Designing a minibinder for a bacterial class I SAM-dependent methyltransferase

The target is a bacterial class I SAM-dependent methyltransferase.

Target sequence: MLNAFVKEHSIHNVLEWGCGDGNQCALFAFPSYIGLDVSPTAIKNNRQKFSNDKTKTFFEVKEYLQQNPPQSPLSISLDVIYHLVDDSVFDTYMRHLFASSYAFVIIYSSNKTELHWEHVKHRKFTDWVKENAPSWNLSQVIPNKYPFDEKNPNHTSFADFYIFALTQNLTH

Starting binder: GLSPADREALRAQARQARRSRPFLRDAGLTFREWLGIHFPEQAERLERILAAAGPEDREIARPILES

The two are predicted to dock like this:
């Protein structure tokens, strides 16, 4: 899904908020990629893992923000949002995610309010976007291929892809 | 000489270059290479500014030129 979207829209750089262990990044076929994480260990490991690929660079979130970097045409959040149990952490994360892009944001996550485990909080984040980032419109929802099924939890998922685009003002 | 707007852009990019150098050095990248990979429009603007910069602006540009 993501590789096709990037190719279709001629996106030159993808900025990921929460790159984790880099397992998803290994599958990306983007012209260039910046991976962000709060964990210094994750960043060190990813820099080593992808050291032979100069199109993939990695920064701790705090260090990246201090550089006042340019906005990216696409920012992505993959399986992060429901791990952000603290409301203020979630709010700050979402504000950074949307502020970092000038064209598209793609979120892969559950989109309902529910608490499943001690460290997991599912949220209806599309309501957050309507209330706090109203210049962004949900242009497409792409259902995941394997919708969650309690009878097969290891091969199904709560998450779908949500594609947001900046509202363009049509001039008369 | 640079316009005031171009000089301010040069200062901002010099600050960014200085702050990113440790991380980019470990990756084997200069700031100009990194910017060209990820943000080509901004890289093109920087190269035009550097080409137009006179001797008085070389000190401002130093962090960008050192890799």
């Amino acid at each position: 899904m993501l590789n096709a979207f990037v190719k279709e829209h001629s996106i030159h750089n993808v900025l990921e908020w929460g790159c984790g262990d880099g397992n998803q990044c290994a599958l990306f076929a983007f012209p260039s990629y910046i991976g962000l994480d709060v964990s210094p260990t994750a960043i060190k490991n990813n820099r080593q893992k992808f050291s032979n690929d100069k199109t993939k660079t990695f920064f701790e979130v705090k260090e990246y923000l201090q550089q006042n970097p340019p906005q990216s045409p696409l920012s992505i959040s993959l399986d992060v949002i429901y791990h952000l149990v603290d409301d203020s952490v979630f709010d700050t994360y979402m504000r950074h995610l949307f502020a970092s892009s000038y064209a598209f944001v793609i979120i892969y996550s559950s989109n309902k309010t529910e608490l499943h485990w001690e460290h997991v909080k599912h949220r209806k984040f599309t309501d957050w976007v309507k209330e706090n980032a109203p210049s962004w419109n949900l242009s497409q929802v792409i259902p995941n291929k394997y919708p969650f099924d309690e009878k097969n939890p290891n091969h199904t998922s709560f998450a779908d892809f949500y594609i947001f685009a900046l509202t363009q003002n049509l001039t008369h | 000489g640079l316009s005031p707007a171009d000089r301010e852009a040069l200062r901002a990019q010099a600050r960014q270059a200085r702050r990113s150098r440790p991380f980019l050095r470990d990756a084997g990248l200069t700031f100009r290479e990194w910017l060209g990979i990820h943000f080509p429009e901004q890289a093109e603007r920087l190269e035009r500014i550097l080409a137009a910069a006179g001797p008085e602006d070389r000190e401002i540009a130093r962090p960008i030129l050192e890799s």

All structures and binding effects here are computed, and would need experiments to confirm them.

Step 1. Binder Ala27 to Ile replaces a first-helix residue with no consistent target contact. This binder is predicted to bind less tightly than the starting design, which remains the working design. Ile27 packs against target Thr57 and makes a backbone hydrogen bond to Lys54, while binder Gln16 gains hydrogen bonds, so the contacts don't explain the drop.

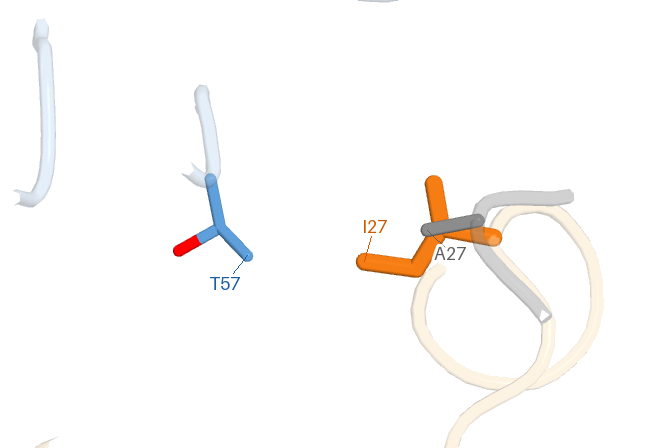
Ala27 to Ile beside Thr57, with old side chains gray, new ones orange and target residues blue. Dashes in these pictures mark polar contacts in a single prediction; the text goes by what most predictions agree on, which may be fewer bonds.

Step 2. Binder Leu29 to Gly and Trp34 to Lys come together. Leu29, in a loop, rests on target Lys54; Trp34, in the second helix, covers Ile34, Thr57, Phe59 and Tyr64 and hydrogen-bonds to Thr57. The pair sharply decreases predicted affinity, and no reliable pose emerges. Stripping away so much nonpolar surface probably hurts, though neither replacement is tested alone.

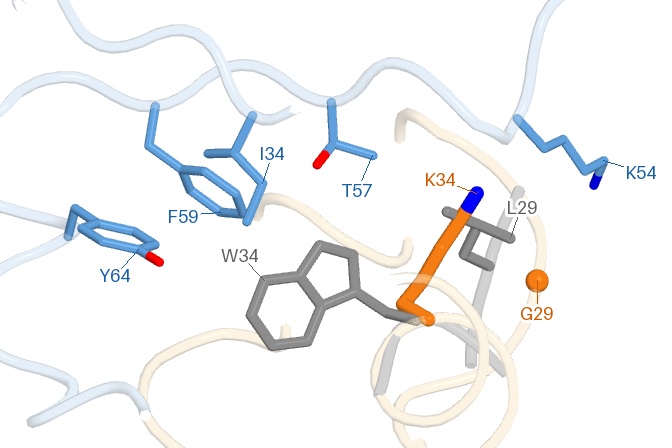
Leu29 to Gly and Trp34 to Lys, overlaid on the earlier pose near target Lys54, Ile34 and Phe59.

Step 3. Binder Ser20 to Ile enlarges a first-helix residue lying against target Gln67. Introducing it greatly lowers predicted affinity and leaves the binder's placement uncertain. A bulky, branched side chain may not fit where serine does.

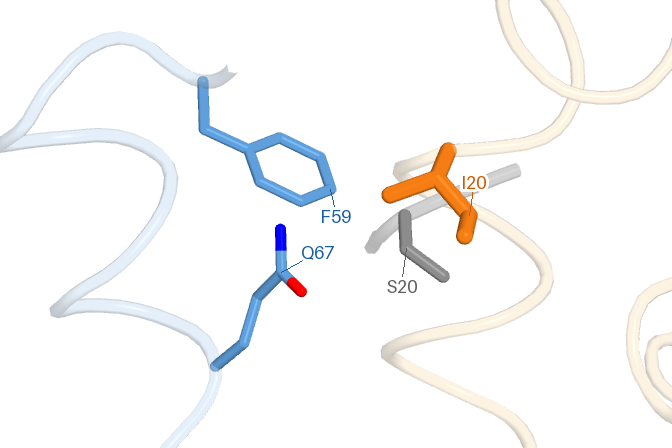
Ser20 to Ile, with target Phe59 and Gln67.

Step 4. Binder His38 to Phe is paired with Gln42 to Ala. His38, in the second helix, hydrogen-bonds to target Asn13 and Thr57 and packs along Ser32, Tyr33 and Ile34; Gln42, in the third, touches Pro70. This binder is expected to bind far less tightly, with no dependable pose. Phenylalanine lacks histidine's hydrogen-bonding nitrogens, but the lost Gln42 packing could also matter.

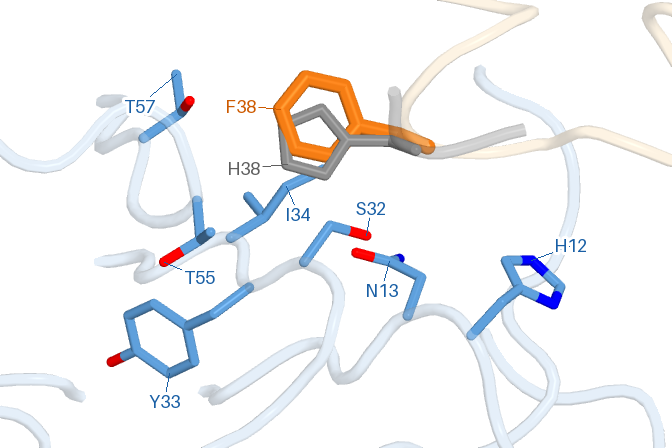
His38 to Phe among target Asn13, Ser32, Ile34 and Thr57.

Step 5. Binder Arg19 to Ile accompanies Phe39 to Arg. Arg19, in the first helix, hydrogen-bonds to the backbone of target Gln66 and packs on Gln67; loop residue Phe39 lies against Ile34 and Pro70. Predicted affinity falls steeply, and the complex cannot be modelled with confidence. Either losing the hydrogen bond or putting charge against a nonpolar patch could be responsible.

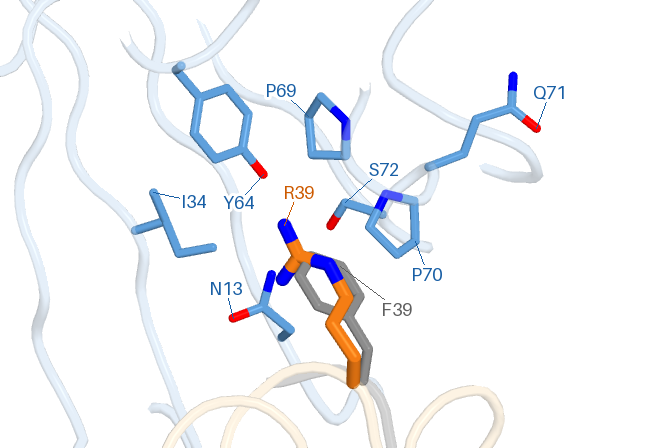
Phe39 to Arg, overlaid on the earlier pose near target Ile34 and Pro70.

Step 6. Binder Arg25 to Glu reverses a first-helix charge that has no regular partner on the target. Introducing it keeps predicted affinity about level, and the working design retains Arg25. Glu25 finds no partner either, which probably explains the tolerance.

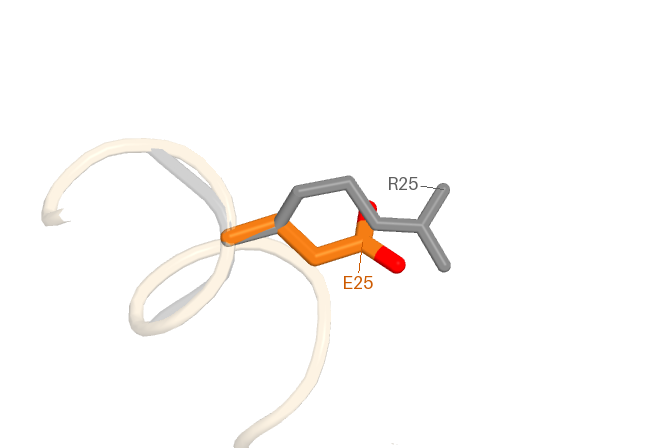
Arg25 to Glu, with no target residue close enough to draw.

Step 7. Binder Ser20 to Asn and Phe39 to Asp alter the contacts with target Gln67 and with Ile34 and Pro70, respectively. This binder is predicted to bind much less tightly, without a clear pose. Aspartate seems ill suited to nonpolar neighbors, and asparagine may crowd Gln67.

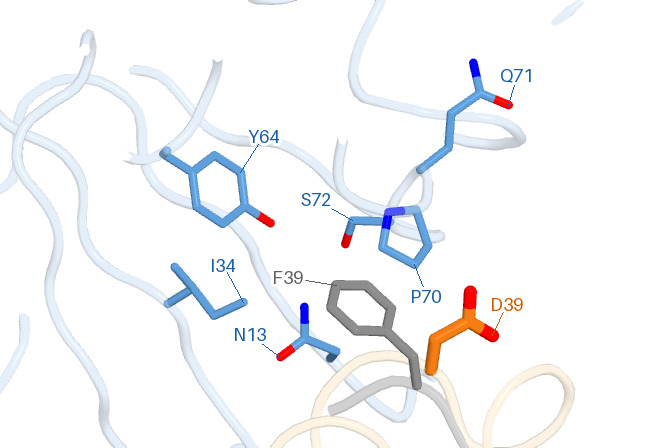
Phe39 to Asp, overlaid on the earlier pose near target Ile34 and Pro70.

Step 8. Binder Gly28 to Phe adds a ring to a loop position that only grazes target Lys54. The change decreases predicted affinity. Phe28 still just brushes Lys54, so the ring gains little, and the loop may prefer glycine's backbone freedom.

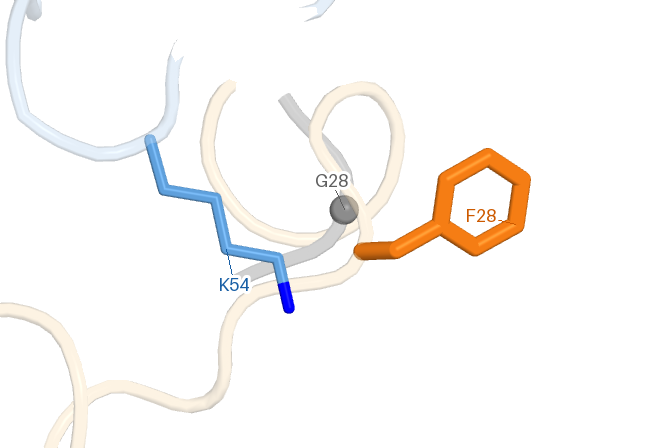
Gly28 to Phe beside target Lys54.

Step 9. Binder Phe23 to Gly is combined with Ala27 to Ile, both in the first helix. Phe23 packs against target Phe59 and Glu63, while Ala27 has no lasting contact. Introducing the pair raises predicted affinity, and this becomes the working design. Gly23 hardly reaches the target, but Ile27 packs on Arg47 and Thr57. Binder Asp26 gains a salt bridge to Arg47, and His38 adds packing on Thr57. Since Ile27 alone fared worse, removing the ring makes the difference in this background, perhaps by letting the helix settle differently.

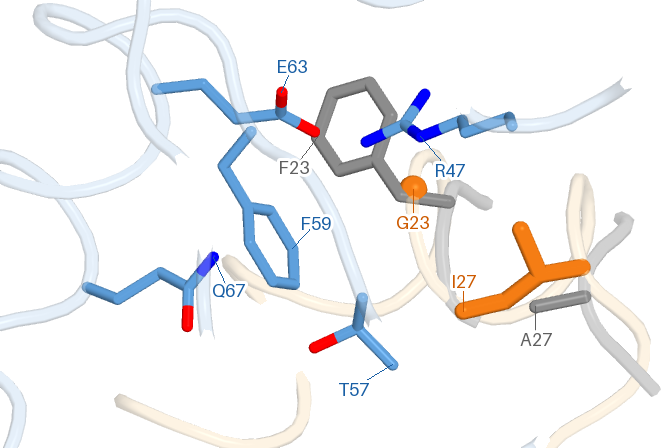
Phe23 to Gly and Ala27 to Ile, with target Arg47, Thr57, Phe59 and Glu63.

Step 10. Binder Gln16 to Thr shortens a first-helix contact with target Gln67, and Phe39 to Tyr adds a hydroxyl to the ring on Ile34 and Pro70. This binder is expected to bind far less tightly, and its pose is unresolved. The hydroxyl may lack room, or threonine may suit the helix poorly.

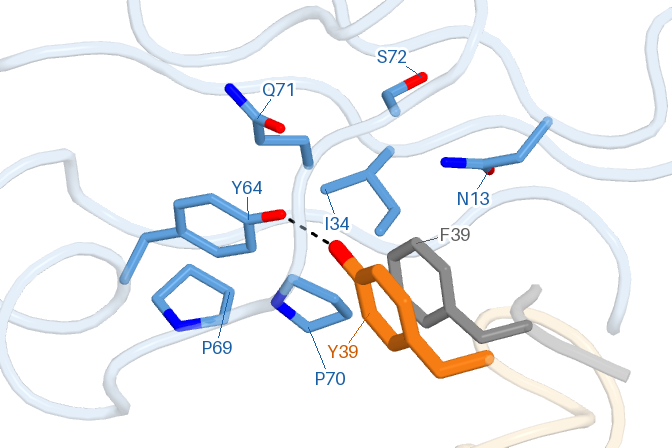
Phe39 to Tyr near target Ile34, Tyr64 and Pro70.

Step 11. Binder Gly36 to Ala adds a methyl group at a second-helix position without steady target contact. The change greatly decreases predicted affinity, leaving no trustworthy pose. Interface contacts offer no explanation; the binder's own fold may need glycine here.

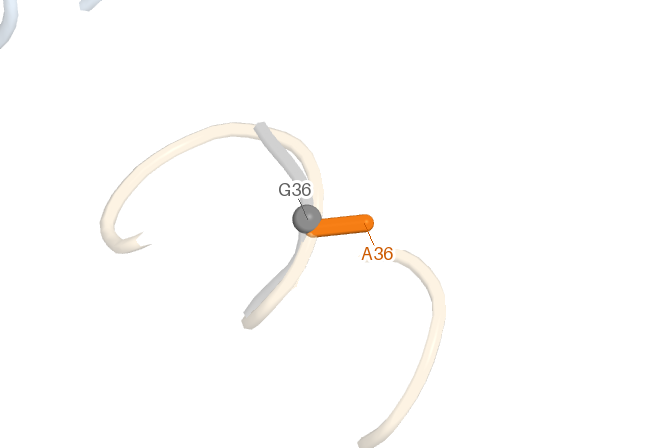
Gly36 to Ala, with no target residue within drawing range.

Step 12. Binder Ser20 to Thr, against target Gln67, comes with Phe39 to Ser, against Ile34 and Pro70. Introducing both lowers predicted affinity drastically, and no convincing complex forms in the model. Serine would leave the nonpolar patch uncovered, while threonine branches as isoleucine did in step 3.

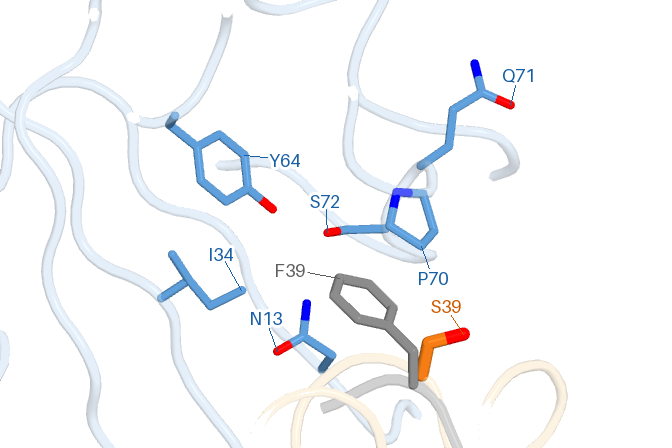
Phe39 to Ser, overlaid on the earlier pose near target Ile34 and Pro70.

Step 13. Binder His38 to Met joins Gln42 to Phe. His38 here hydrogen-bonds to target Asn13, Ser32 and Thr57, and Gln42 touches Pro70. This binder is predicted to bind much less tightly, with its position in doubt. Methionine cannot reproduce that polar network, though the new ring at 42 may share the blame.

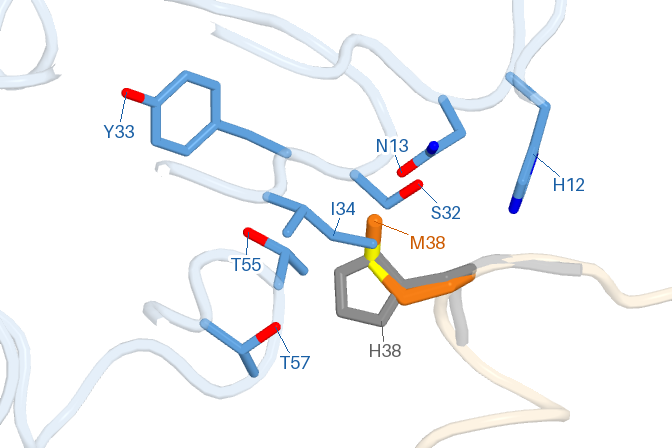
His38 to Met, overlaid on the earlier pose near target Asn13, Ser32 and Thr57.

Step 14. Binder Ile27 to Gln puts an amide where isoleucine packs on target Arg47 and Thr57. The change greatly increases predicted affinity and is carried into the working design. Gln27 keeps that packing and hydrogen-bonds to the backbone of target Phe58, while its own backbone bonds to Lys54. Binder Leu24, Ile37 and Phe39 also gain contacts with target Phe59, Thr55 and Asn13, respectively. Glutamine probably works because it can both pack and reach a polar backbone group on the target's strand.

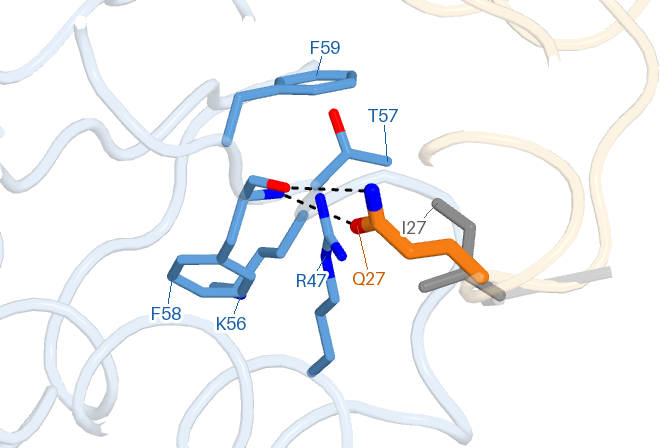
Ile27 to Gln, with target Arg47, Thr57 and Phe58.

Step 15. Binder Gln16 to Tyr, beside target Gln67, is paired with His38 to Asn, at the hydrogen bonds to Asn13 and Thr57. Introducing them sharply lowers predicted affinity, and the docking becomes unreliable. Asparagine is polar but may be too small to stand in for histidine, and tyrosine may be too bulky.

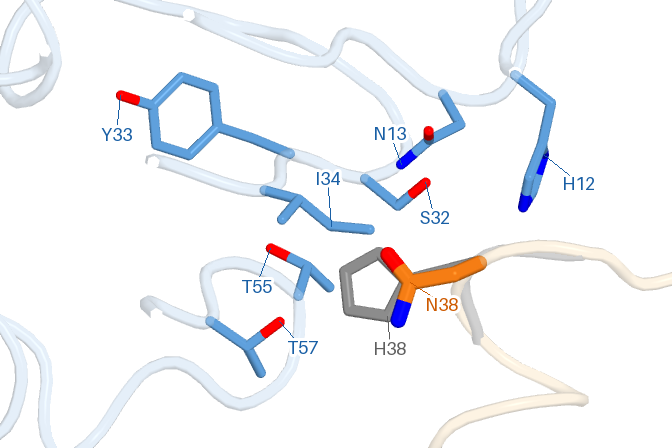
His38 to Asn, overlaid on the earlier pose near target Asn13, Ile34 and Thr57.

Step 16. Binder Gly23 to Phe restores the original ring where glycine skims target Arg47 and Glu63, and Phe39 to Asn removes the ring on Asn13, Ile34 and Pro70. This binder is expected to bind far less tightly, with no well-defined pose. Lost packing at 39 and renewed crowding at 23 are both plausible causes.

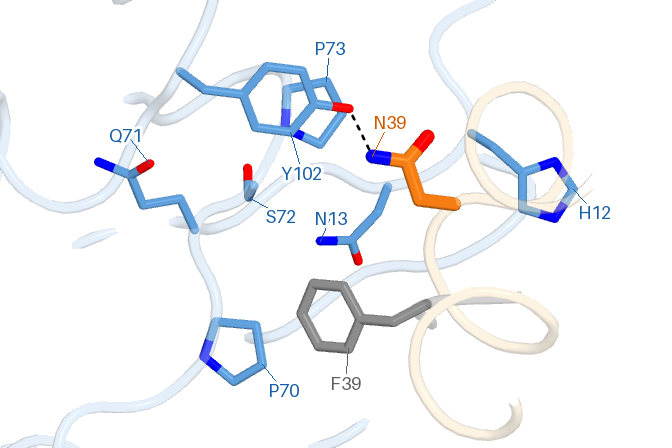
Phe39 to Asn, with target His12, Asn13 and Pro70.

Step 17. Binder Gly23 to Arg comes with Gln27 to Trp. Gly23 scarcely meets target Arg47 and Glu63, while Gln27 packs on Arg47 and Thr57 and bonds to Lys54 and Phe58. The pair greatly decreases predicted affinity. Arg23 packs on target Phe59 and forms a salt bridge with Glu63, and Trp27 packs on Arg47, Thr57 and Phe58. However, the hydrogen bond to Phe58 disappears, as do binder Leu24's packing and Asp26's salt bridge. The added bulk probably displaces the helix.

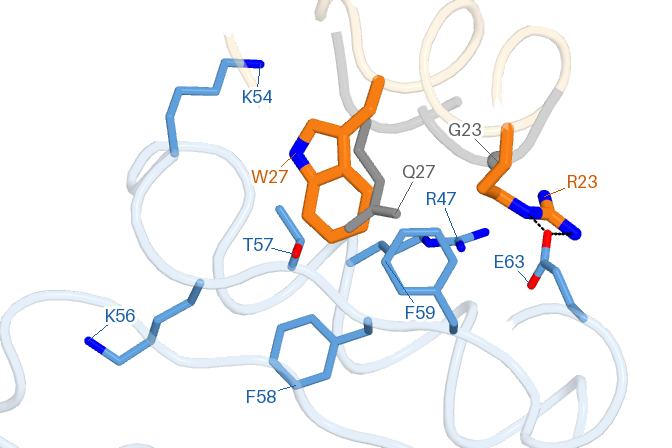
Gly23 to Arg and Gln27 to Trp, with target Arg47, Phe58, Phe59 and Glu63.

The best design is the one from step 14, carrying Phe23 to Gly and Ala27 to Gln. Its interface is confidently modelled, and it is predicted to bind far more tightly than the start.

Final binder: GLSPADREALRAQARQARRSRPGLRDQGLTFREWLGIHFPEQAERLERILAAAGPEDREIARPILES

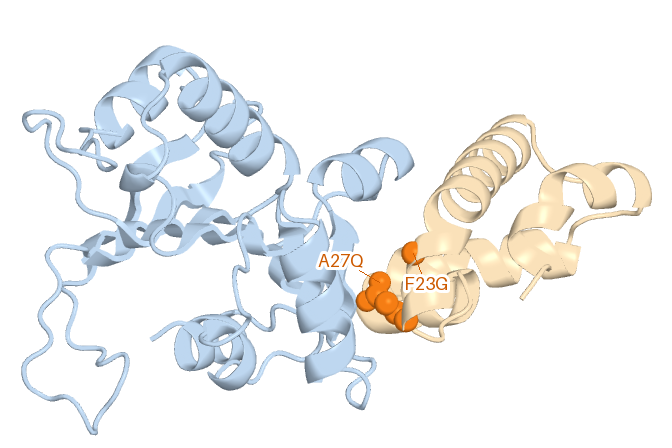
The final complex, with the target pale blue, the binder pale orange and the changed side chains as orange spheres.

For this target, the predictions favor a side chain at binder position 27 that both packs and hydrogen-bonds, as glutamine does at target Thr57 and Phe58. They pair it with glycine at 23, an arrangement in which binder Leu24 reaches Phe59 and Asp26 meets Arg47.

They also favor keeping the binder's aromatic Trp34 and Phe39 over the nonpolar surface around target Ile34, His38 bonded to Asn13 and Thr57, and small Ser20 against Gln67, along with Gln16, Arg19, Leu29 and Gln42. Of these, only Ser20 was changed alone, so the evidence for the others is less direct.

The replacements to avoid, by these predictions, are bulk at 20, 23 or 28, polar or charged substitutes at 34 and 39, loss of histidine at 38, and even alanine at 36. Extra contacts at one position are no guarantee of a better design.